# Designing a minibinder against a bacterial universal stress protein

This site on a bacterial universal stress protein mixes oily and polar chemistry. Leucines, a valine and aromatic rings lie among threonines and charged side chains, many of them on loops. A binder has to cover the nonpolar surface without leaving the neighbouring polar groups short of partners.

Target sequence: MVAFKEIVMPTDFSEHSLRAVDYGVEIAEKFSSHLTLIYVIEPLLQAADLTWTTVDFEELNKAHKQTAEKQLAQIVDERVSKETPCDTAVLFGKPFVEILKFAKEENADLIVMATHGRGAISHLLMGSTAEKVVRKASCPVLTVKHPKQIFAMP

Starting binder, 65 residues in three helices: GRYREDKEAYKDETPEEYRQWLMRFLIILIRFMANKIENGEVSGKKKEQYTSNIAEARRRYEEAQ

In silico complex, binder last:
């Protein structure tokens, strides 16, 4: 019998990703799994052509992390039953790298994620993050499509 | 440079991937500064700097589209 003890769910807070979260929650409830929702912030340290701004990037990253933590907590409160253990994490780095690293470190049995994120190019079958996670993950990956994108496909 | 801490993760980044990241970053930057102004957390010269930075970020976003 297949066991899903540890389920990792990346989100970018888009409607697509929240639909994927709903699938992961349903699975976790049926298998009595532990869930972890994650959000990946790409670091802002590297854009040399951003010298025109006076913003402190450490302050920006801190504010972004705090907002992400609140949004993840809200998702848990609104969508995950009290009986299902669920943690959240905010990571910094390249999204597919951090997703794979986190899943391996936590011994994830399943990754559940959307096929596309925010600003995804609609004519592609799968966004670059999801494609790379599917190709490189050492555990099963469940990808969830958004029904409305079927109408947008060429 | 933006790759100095994780060169391997970014070695295959395409110009289109960089452009999409930049567009998302500029939105995050605009929201951060706008929230600081709206909440009264910056004033005087710093508010003027943020207002100017928002205008520049919008211009660069339009160039990246």
């Amino acid at each position: 019998m297949v066991a899903f003890k540890e389920i990792v769910m990346p989100t970018d807070f888009s409607e697509h990703s929240l639909r994927a979260v709903d699938y992961g929650v349903e699975i976790a409830e049926k298998f009595s799994s532990h869930l972890t929702l994650i959000y990946v912030i790409e670091p802002l340290l590297q854009a040399a052509d951003l010298t025109w701004t006076t913003v402190d990037f450490e302050e920006l990253n801190k504010a972004h992390k705090q907002t992400a933590e609140k949004q993840l907590a809200q998702i848990v409160d609104e969508r995950v039953s009290k009986e299902t253990p669920c943690d959240t994490a905010v990571l910094f780095g390249k999204p597919f790298v951090e997703i794979l690293k986190f899943a391996k470190e936590e011994n994830a049995d399943l990754i559940v994620m959307a096929t596309h994120g925010r600003g995804a190019i609609s004519h592609l079958l799968m966004g670059s993050t999801a494609e790379k996670v599917v190709r490189k993950a050492s555990c099963p990956v469940l990808t969830v499509k958004h029904p409305k994108q079927i109408f947008a496909m060429p | 440079g933006r790759y100095r801490e994780d060169k391997e993760a970014y070695k295959d980044e395409t110009p289109e991937e960089y452009r999409q990241w930049l567009m998302r970053f500029l939105i995050i930057l605009i929201r951060f500064m706008a929230n600081k102004i709206e909440n009264g957390e910056v004033s005087g010269k710093k508010k003027e700097q943020y207002t100017s930075n928002i205008a520049e970020a919008r211009r660069r976003y339009e160039e990246a589209q």

Nothing here is measured in a lab: both the structures and the effect of each mutation are computed predictions. Each design is made from, and compared with, the parent sequence, meaning the best one so far. Mutations are always in the binder.

## 1. Asn53→Glu

With Asn53→Glu in helix 3, the design ranks higher than the starting binder. Asparagine already hydrogen-bonds to the target's loop residues Thr53 and Thr54. Glutamate keeps those bonds, lies against Thr54 as well as Thr53, and adds a hydrogen bond to the Thr54 backbone. Binder Gln49 also settles against Thr54. The longer side chain probably reaches this loop more easily, and Glu53 joins the parent sequence.

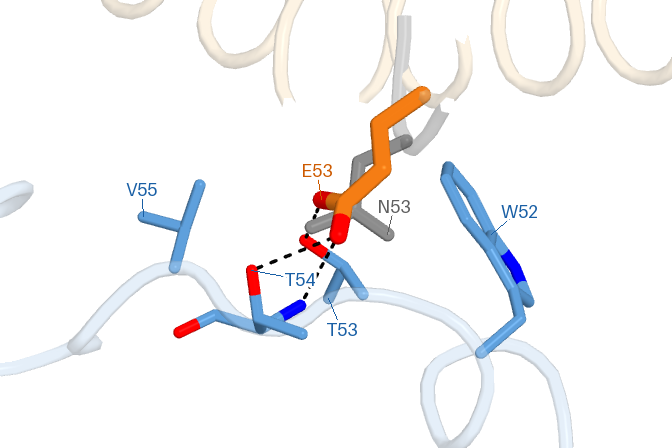
Asn53→Glu beside target Trp52, Thr53, Thr54 and Val55, with the old side chain gray, the new one orange and target residues blue. In every panel, a dashed line is a polar contact in that particular model; the discussion ignores those that don't recur across predictions.

## 2. Phe32→Val and Gln49→Thr

Pairing Phe32→Val in helix 2 with Gln49→Thr in helix 3 ranks far lower. The phenylalanine ring spans target Val55, Glu59, Leu60 and Ala63, whereas valine reaches only Leu60. Thr49 merely grazes target Thr54, and binder Ile28, Tyr50 and Ala57 lose contacts too. The smaller side chain at 32 is a likely cause, but this design cannot separate the two mutations.

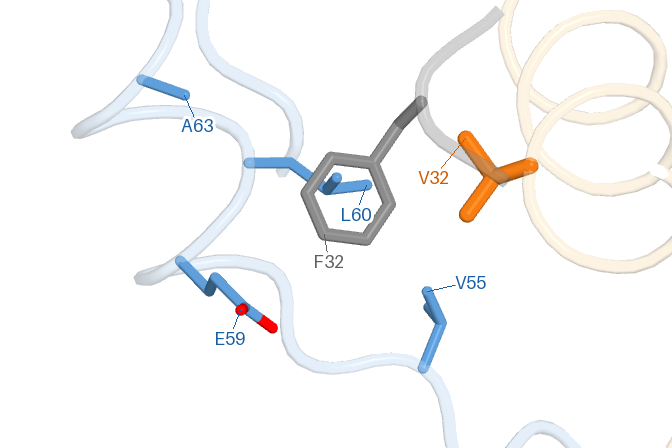
Phe32→Val with target Val55, Glu59, Leu60 and Ala63.

## 3. Gln49→Phe

Gln49→Phe ranks lower than the parent sequence. Glutamine rests against target Thr54, while the ring hardly meets it and may be a poor match for this polar spot. Elsewhere, binder Tyr3 gains contact with target Pro43 and Phe92, and binder Glu13 approaches the like-charged target Glu42. The contacts do not single out a cause.

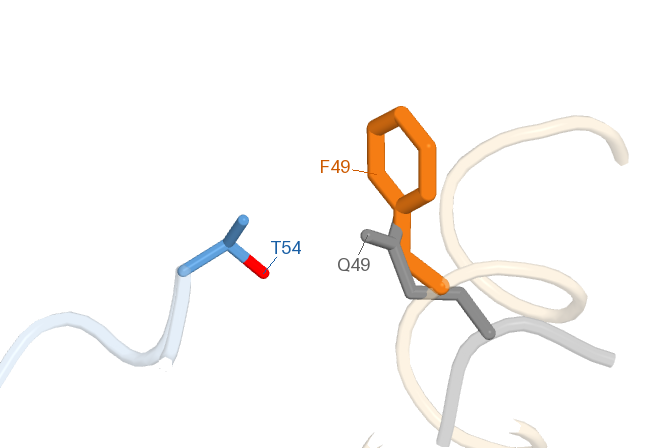
Gln49→Phe next to target Thr54.

## 4. Arg4→Val

The ranking is about the same after Arg4→Val in helix 1. Arginine has no steady partner on the target, and valine only brushes target Pro43 and Leu45. So light a touch probably buries little surface. The parent sequence keeps Arg4.

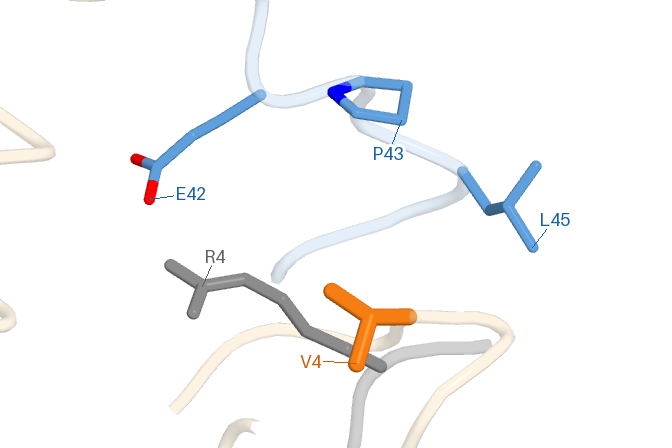
Arg4→Val near target Glu42, Pro43 and Leu45.

## 5. Phe32→Asn

Phe32→Asn sends the design far lower. Of the patch that the ring covers, asparagine retains only target Leu60. Binder Leu29 also loses target Trp52, Tyr50 loses target Val55, and Glu17 trades its salt bridge with target Lys132 for a hydrogen bond to Ser128. A small polar amide seems unable to replace a broad nonpolar face here.

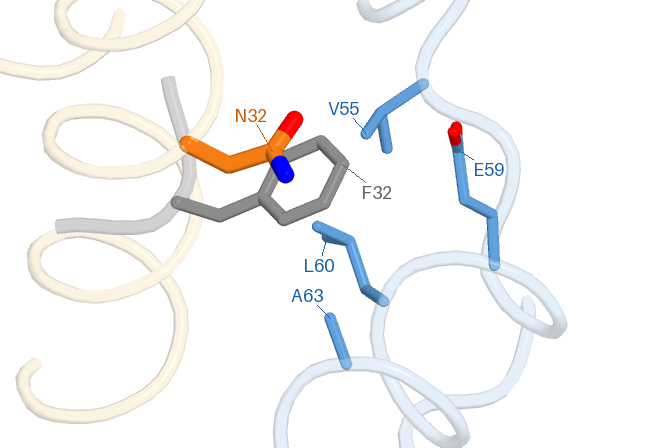
Phe32→Asn with target Val55, Glu59, Leu60 and Ala63.

## 6. Glu63→Ala

Glu63→Ala, near the end of helix 3, leaves the ranking essentially unchanged. Neither side chain makes steady contact with the target, which probably explains the indifference. Small contact shifts around binder Glu13, Glu16 and Glu17 bring no net benefit, and the mutation is not kept.

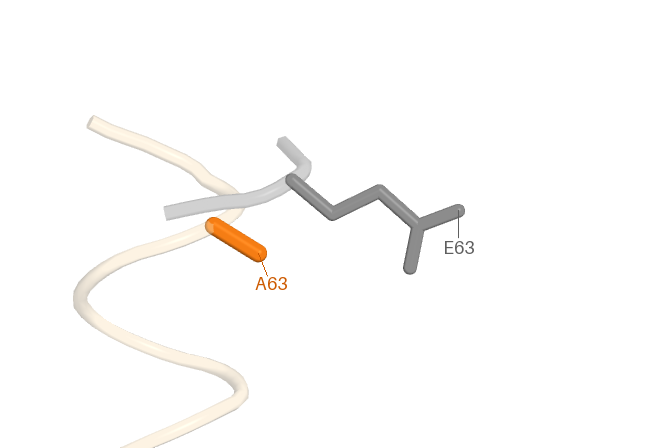
Glu63→Ala, with no target residue close enough to be drawn.

## 7. Asp6→Leu

The design carrying Asp6→Leu in helix 1 ranks higher. Aspartate has no stable contact, but leucine nestles against target Pro43, Leu45 and Gly93. These loop residues offer a largely nonpolar surface, which plausibly suits a hydrocarbon side chain better than a carboxylate. Binder Tyr10 also meets Pro43, and Arg2 hydrogen-bonds to the backbone of target Phe92, although it comes near the like-charged Lys101. The parent sequence now carries Leu6 and Glu53.

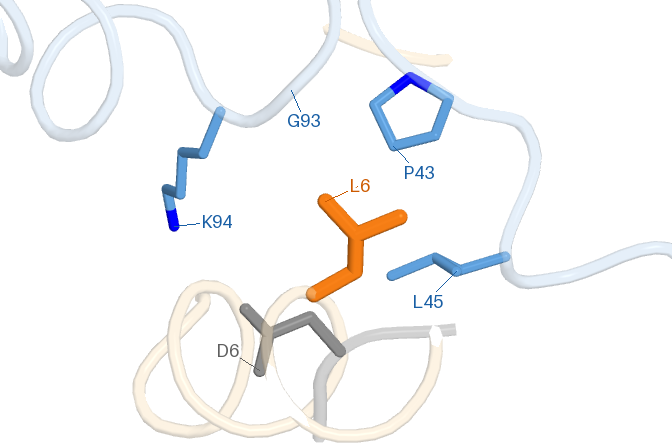
Asp6→Leu among target Pro43, Leu45, Gly93 and Lys94.

## 8. Glu53→Leu and Ala57→Glu

Together, Glu53→Leu and Ala57→Glu in helix 3 rank far lower. The binder can no longer be placed reliably on the target, so there are no new contacts to interpret. Leucine cannot make the hydrogen bonds that Glu53 forms with target Thr53 and Thr54. Glutamate brings bulk and charge to where the small Ala57 lies against target Trp52. Either mutation, or both, could be responsible.

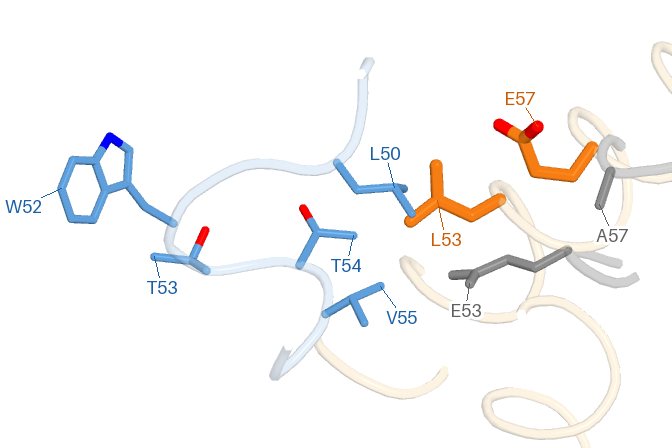
Glu53→Leu and Ala57→Glu with target Leu50, Trp52, Thr53, Thr54 and Val55.

## 9. Glu17→Tyr

Glu17→Tyr in helix 2 ranks level with the parent sequence. A salt bridge to target Lys132 gives way to a hydrogen bond with target Glu42, and binder Glu13 pairs with target Lys94. Target Leu45 exchanges binder Leu6 for Tyr18 and Trp21. These gains and losses may simply cancel, and Glu17 stays.

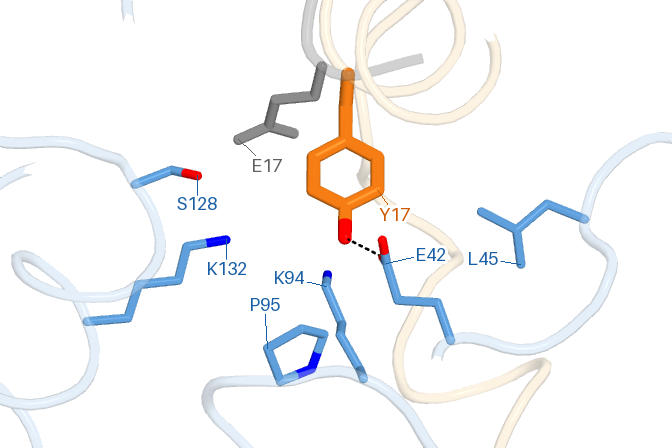
Glu17→Tyr with target Glu42, Leu45, Lys94, Pro95, Ser128 and Lys132.

## 10. Phe32→Val

On its own, Phe32→Val ranks far lower. Valine touches target Leu60 and Ala63 but falls short of Val55 and Glu59, and a new contact between binder Leu29 and Leu60 does not make up for it. This mutation could therefore account for the drop in design 2. With both valine and asparagine ranking so low, nonpolar character alone appears insufficient, and the size of the ring seems to matter.

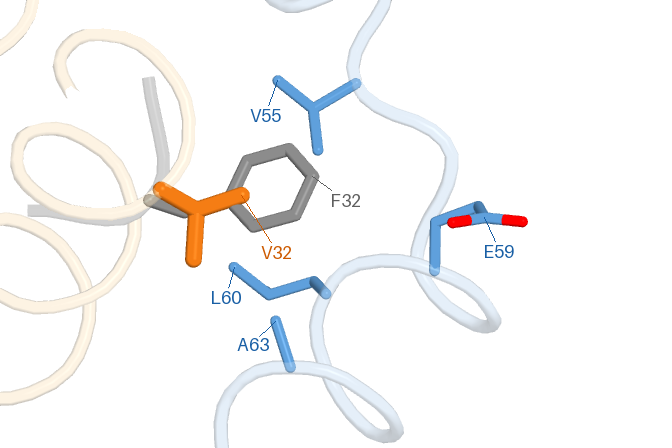
Phe32→Val with target Val55, Glu59, Leu60 and Ala63.

## 11. Met33→Leu

A lower ranking follows Met33→Leu in helix 2. Methionine lies against target Val55, which leucine scarcely reaches. Binder Tyr50 loses Val55 too, and Arg2 loses its hydrogen bond to the target Phe92 backbone. Both side chains are nonpolar, so the difference is probably shape: unbranched, flexible methionine can extend where leucine cannot.

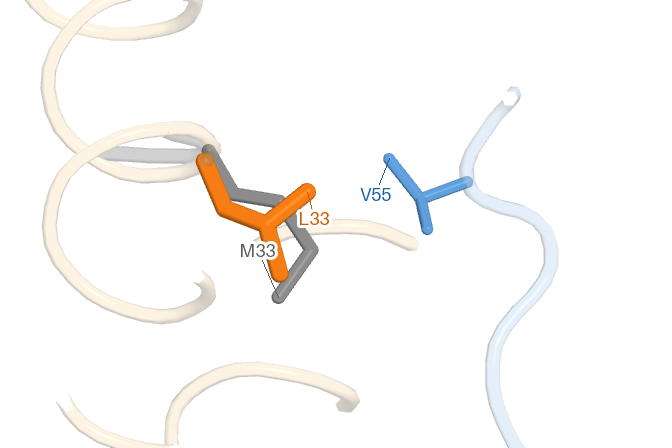
Met33→Leu next to target Val55.

## 12. Arg60→Lys

Arg60→Lys in helix 3 makes no real difference to the ranking. Both side chains lie against target Trp52, and either offers its ring a long aliphatic stem ending in a positive charge. Elsewhere, binder Ile28 loses target Leu60 and Arg31 nears target Arg118, at no evident cost. Arg60 remains in the parent sequence.

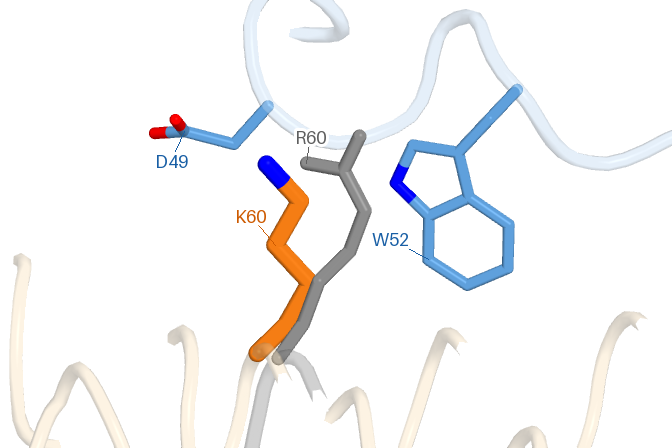
Arg60→Lys with target Asp49 and Trp52.

## 13. Lys7→Met and Gln49→Asn

With Lys7→Met in helix 1 and Gln49→Asn in helix 3, the design ranks about the same, and neither is kept. Lys7 only skims target Leu45, and methionine finds no steady partner. The shorter Asn49 all but loses target Thr54. Unless the mutations offset each other, that contact is dispensable, which suggests that its loss alone does not explain design 3.

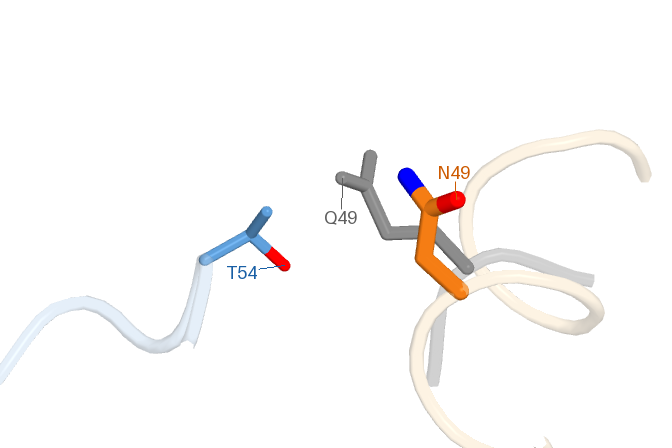
Gln49→Asn next to target Thr54.

## 14. Glu53→Gln

Glu53→Gln holds the ranking about steady. Glutamine preserves the hydrogen bonds to target Thr53 and Thr54, including the one to the Thr54 backbone, though it lies snugly against Thr53 only. Some helix 1 contacts are lost while binder Tyr18 and Trp21 gain target Leu45. Since glutamine matches glutamate and asparagine trails it, reach and hydrogen bonding appear to matter more than charge. Glu53 is retained.

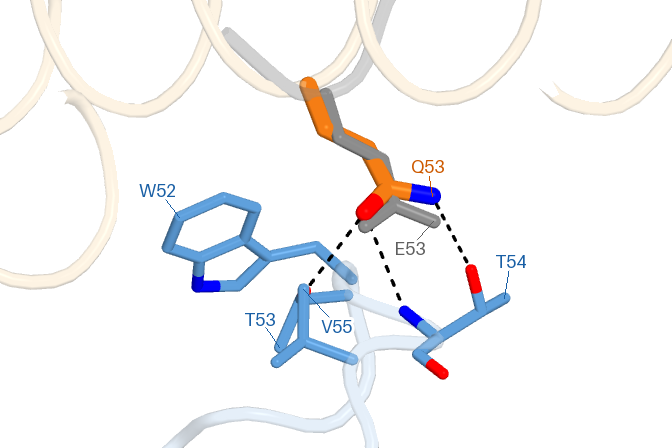
Glu53→Gln with target Trp52, Thr53, Thr54 and Val55.

## 15. Leu26→Trp and Phe32→Tyr

Combining Leu26→Trp and Phe32→Tyr in helix 2 ranks lower. Trp26 keeps leucine's contact with target Trp52 and adds Leu50, while Tyr32 covers the same residues as phenylalanine. Among other shifts, binder Phe25 loses target Leu60, Tyr10 loses target Leu45, and Tyr18 loses its hydrogen bond to target Asp49. The added bulk may unsettle the helix's fit, but neither mutation can be blamed individually.

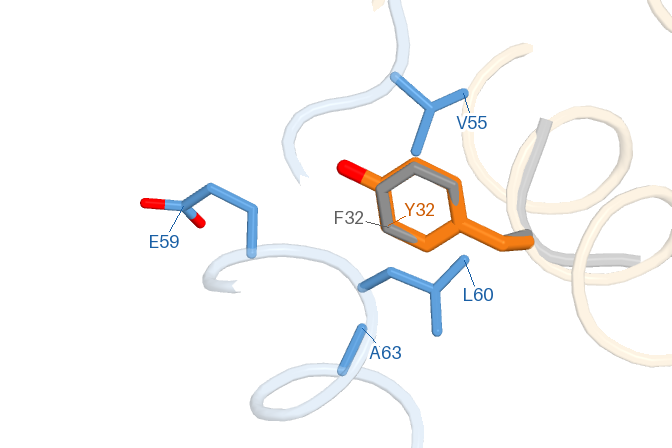
Phe32→Tyr with target Val55, Glu59, Leu60 and Ala63.

## 16. Met33→Tyr

Met33→Tyr ranks below the parent sequence. Tyrosine keeps the contact with target Val55 and even hydrogen-bonds to its backbone. However, binder Tyr50 loses Val55, as it does with Leu33, and Gln49 swaps its close fit against target Thr54 for a hydrogen bond. Methionine may be the side chain of the three that best lets positions 33 and 50 share Val55.

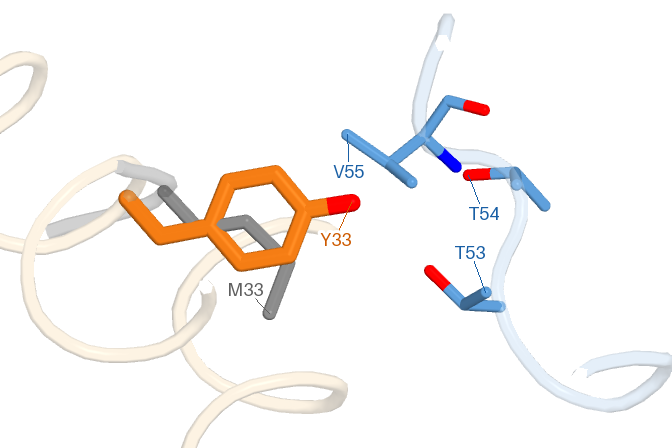
Met33→Tyr with target Thr53, Thr54 and Val55.

## 17. Trp21→Arg and Leu22→Tyr

Trp21→Arg and Leu22→Tyr, neighbours in helix 2, together rank higher. Arginine keeps tryptophan's contact with target Glu42 and its hydrogen bond to the Pro43 backbone, but gives up Leu44. Tyr22 now rests on target Leu44 and Asp49, where leucine only grazed Asp49 and Leu50. Binder Tyr10 and Ile28 shed some contacts. A positive charge beside Glu42 and a ring over Leu44 are both plausible gains, though their shares are unknown. Both mutations are carried forward.

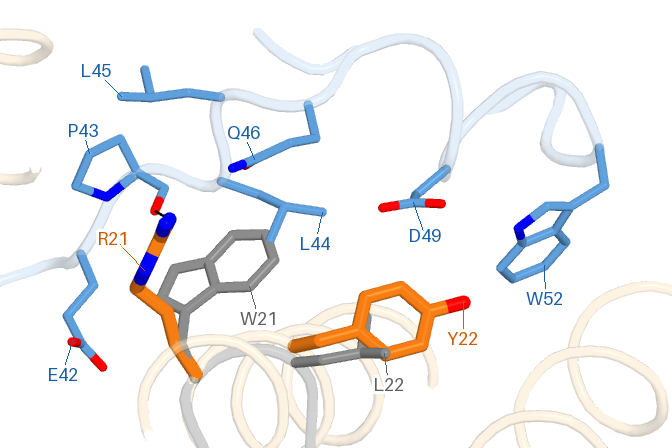
Trp21→Arg and Leu22→Tyr with target Glu42, Pro43, Leu44, Leu45, Gln46, Asp49 and Trp52.

## The final binder

Design 17 is the best overall. It carries Asp6→Leu, Trp21→Arg, Leu22→Tyr and Asn53→Glu, ranks far higher than the starting binder, and has a confidently predicted interface.

Final sequence: GRYRELKEAYKDETPEEYRQRYMRFLIILIRFMANKIENGEVSGKKKEQYTSEIAEARRRYEEAQ

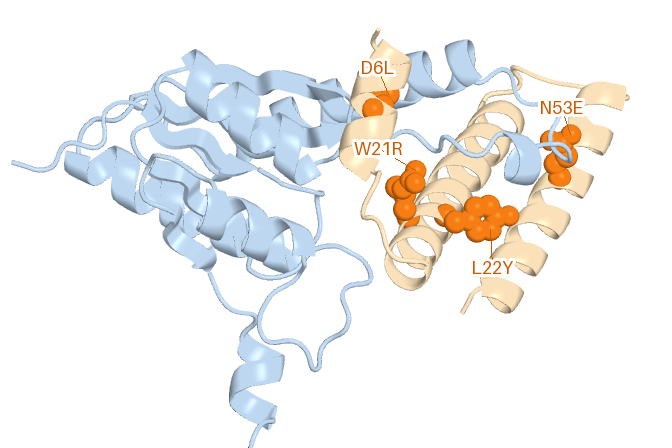
The whole final complex, with the target pale blue, the binder pale orange and side chains that differ from the start as orange spheres.

## What this target wants from a binder

The predictions favor a nonpolar face on helix 2. Binder Phe32 covers target Val55, Glu59, Leu60 and Ala63, and flexible Met33 shares Val55 with Tyr50. Phe25 and Leu29, never varied here, extend this face toward target Leu44, Leu50, Phe57 and Trp52.

Around that core, the predictions favor a long hydrogen-bonding side chain at binder position 53, glutamate or glutamine, facing target Thr53 and Thr54. They also favor leucine at 6 against target Pro43 and Gly93, and the pair of Arg21 and Tyr22 over target Glu42, Leu44 and Asp49. Position 60 accepts arginine or lysine against target Trp52, and the mutations tried at 4, 17 and 63 matter little.

The predictions argue most strongly against a small side chain at 32 and against Leu53 combined with Glu57. They also disfavor leucine or tyrosine at 33, phenylalanine at 49, and Trp26 combined with Tyr32. An added contact is not enough in itself, since a design can gain one and still rank lower when its neighbours lose theirs.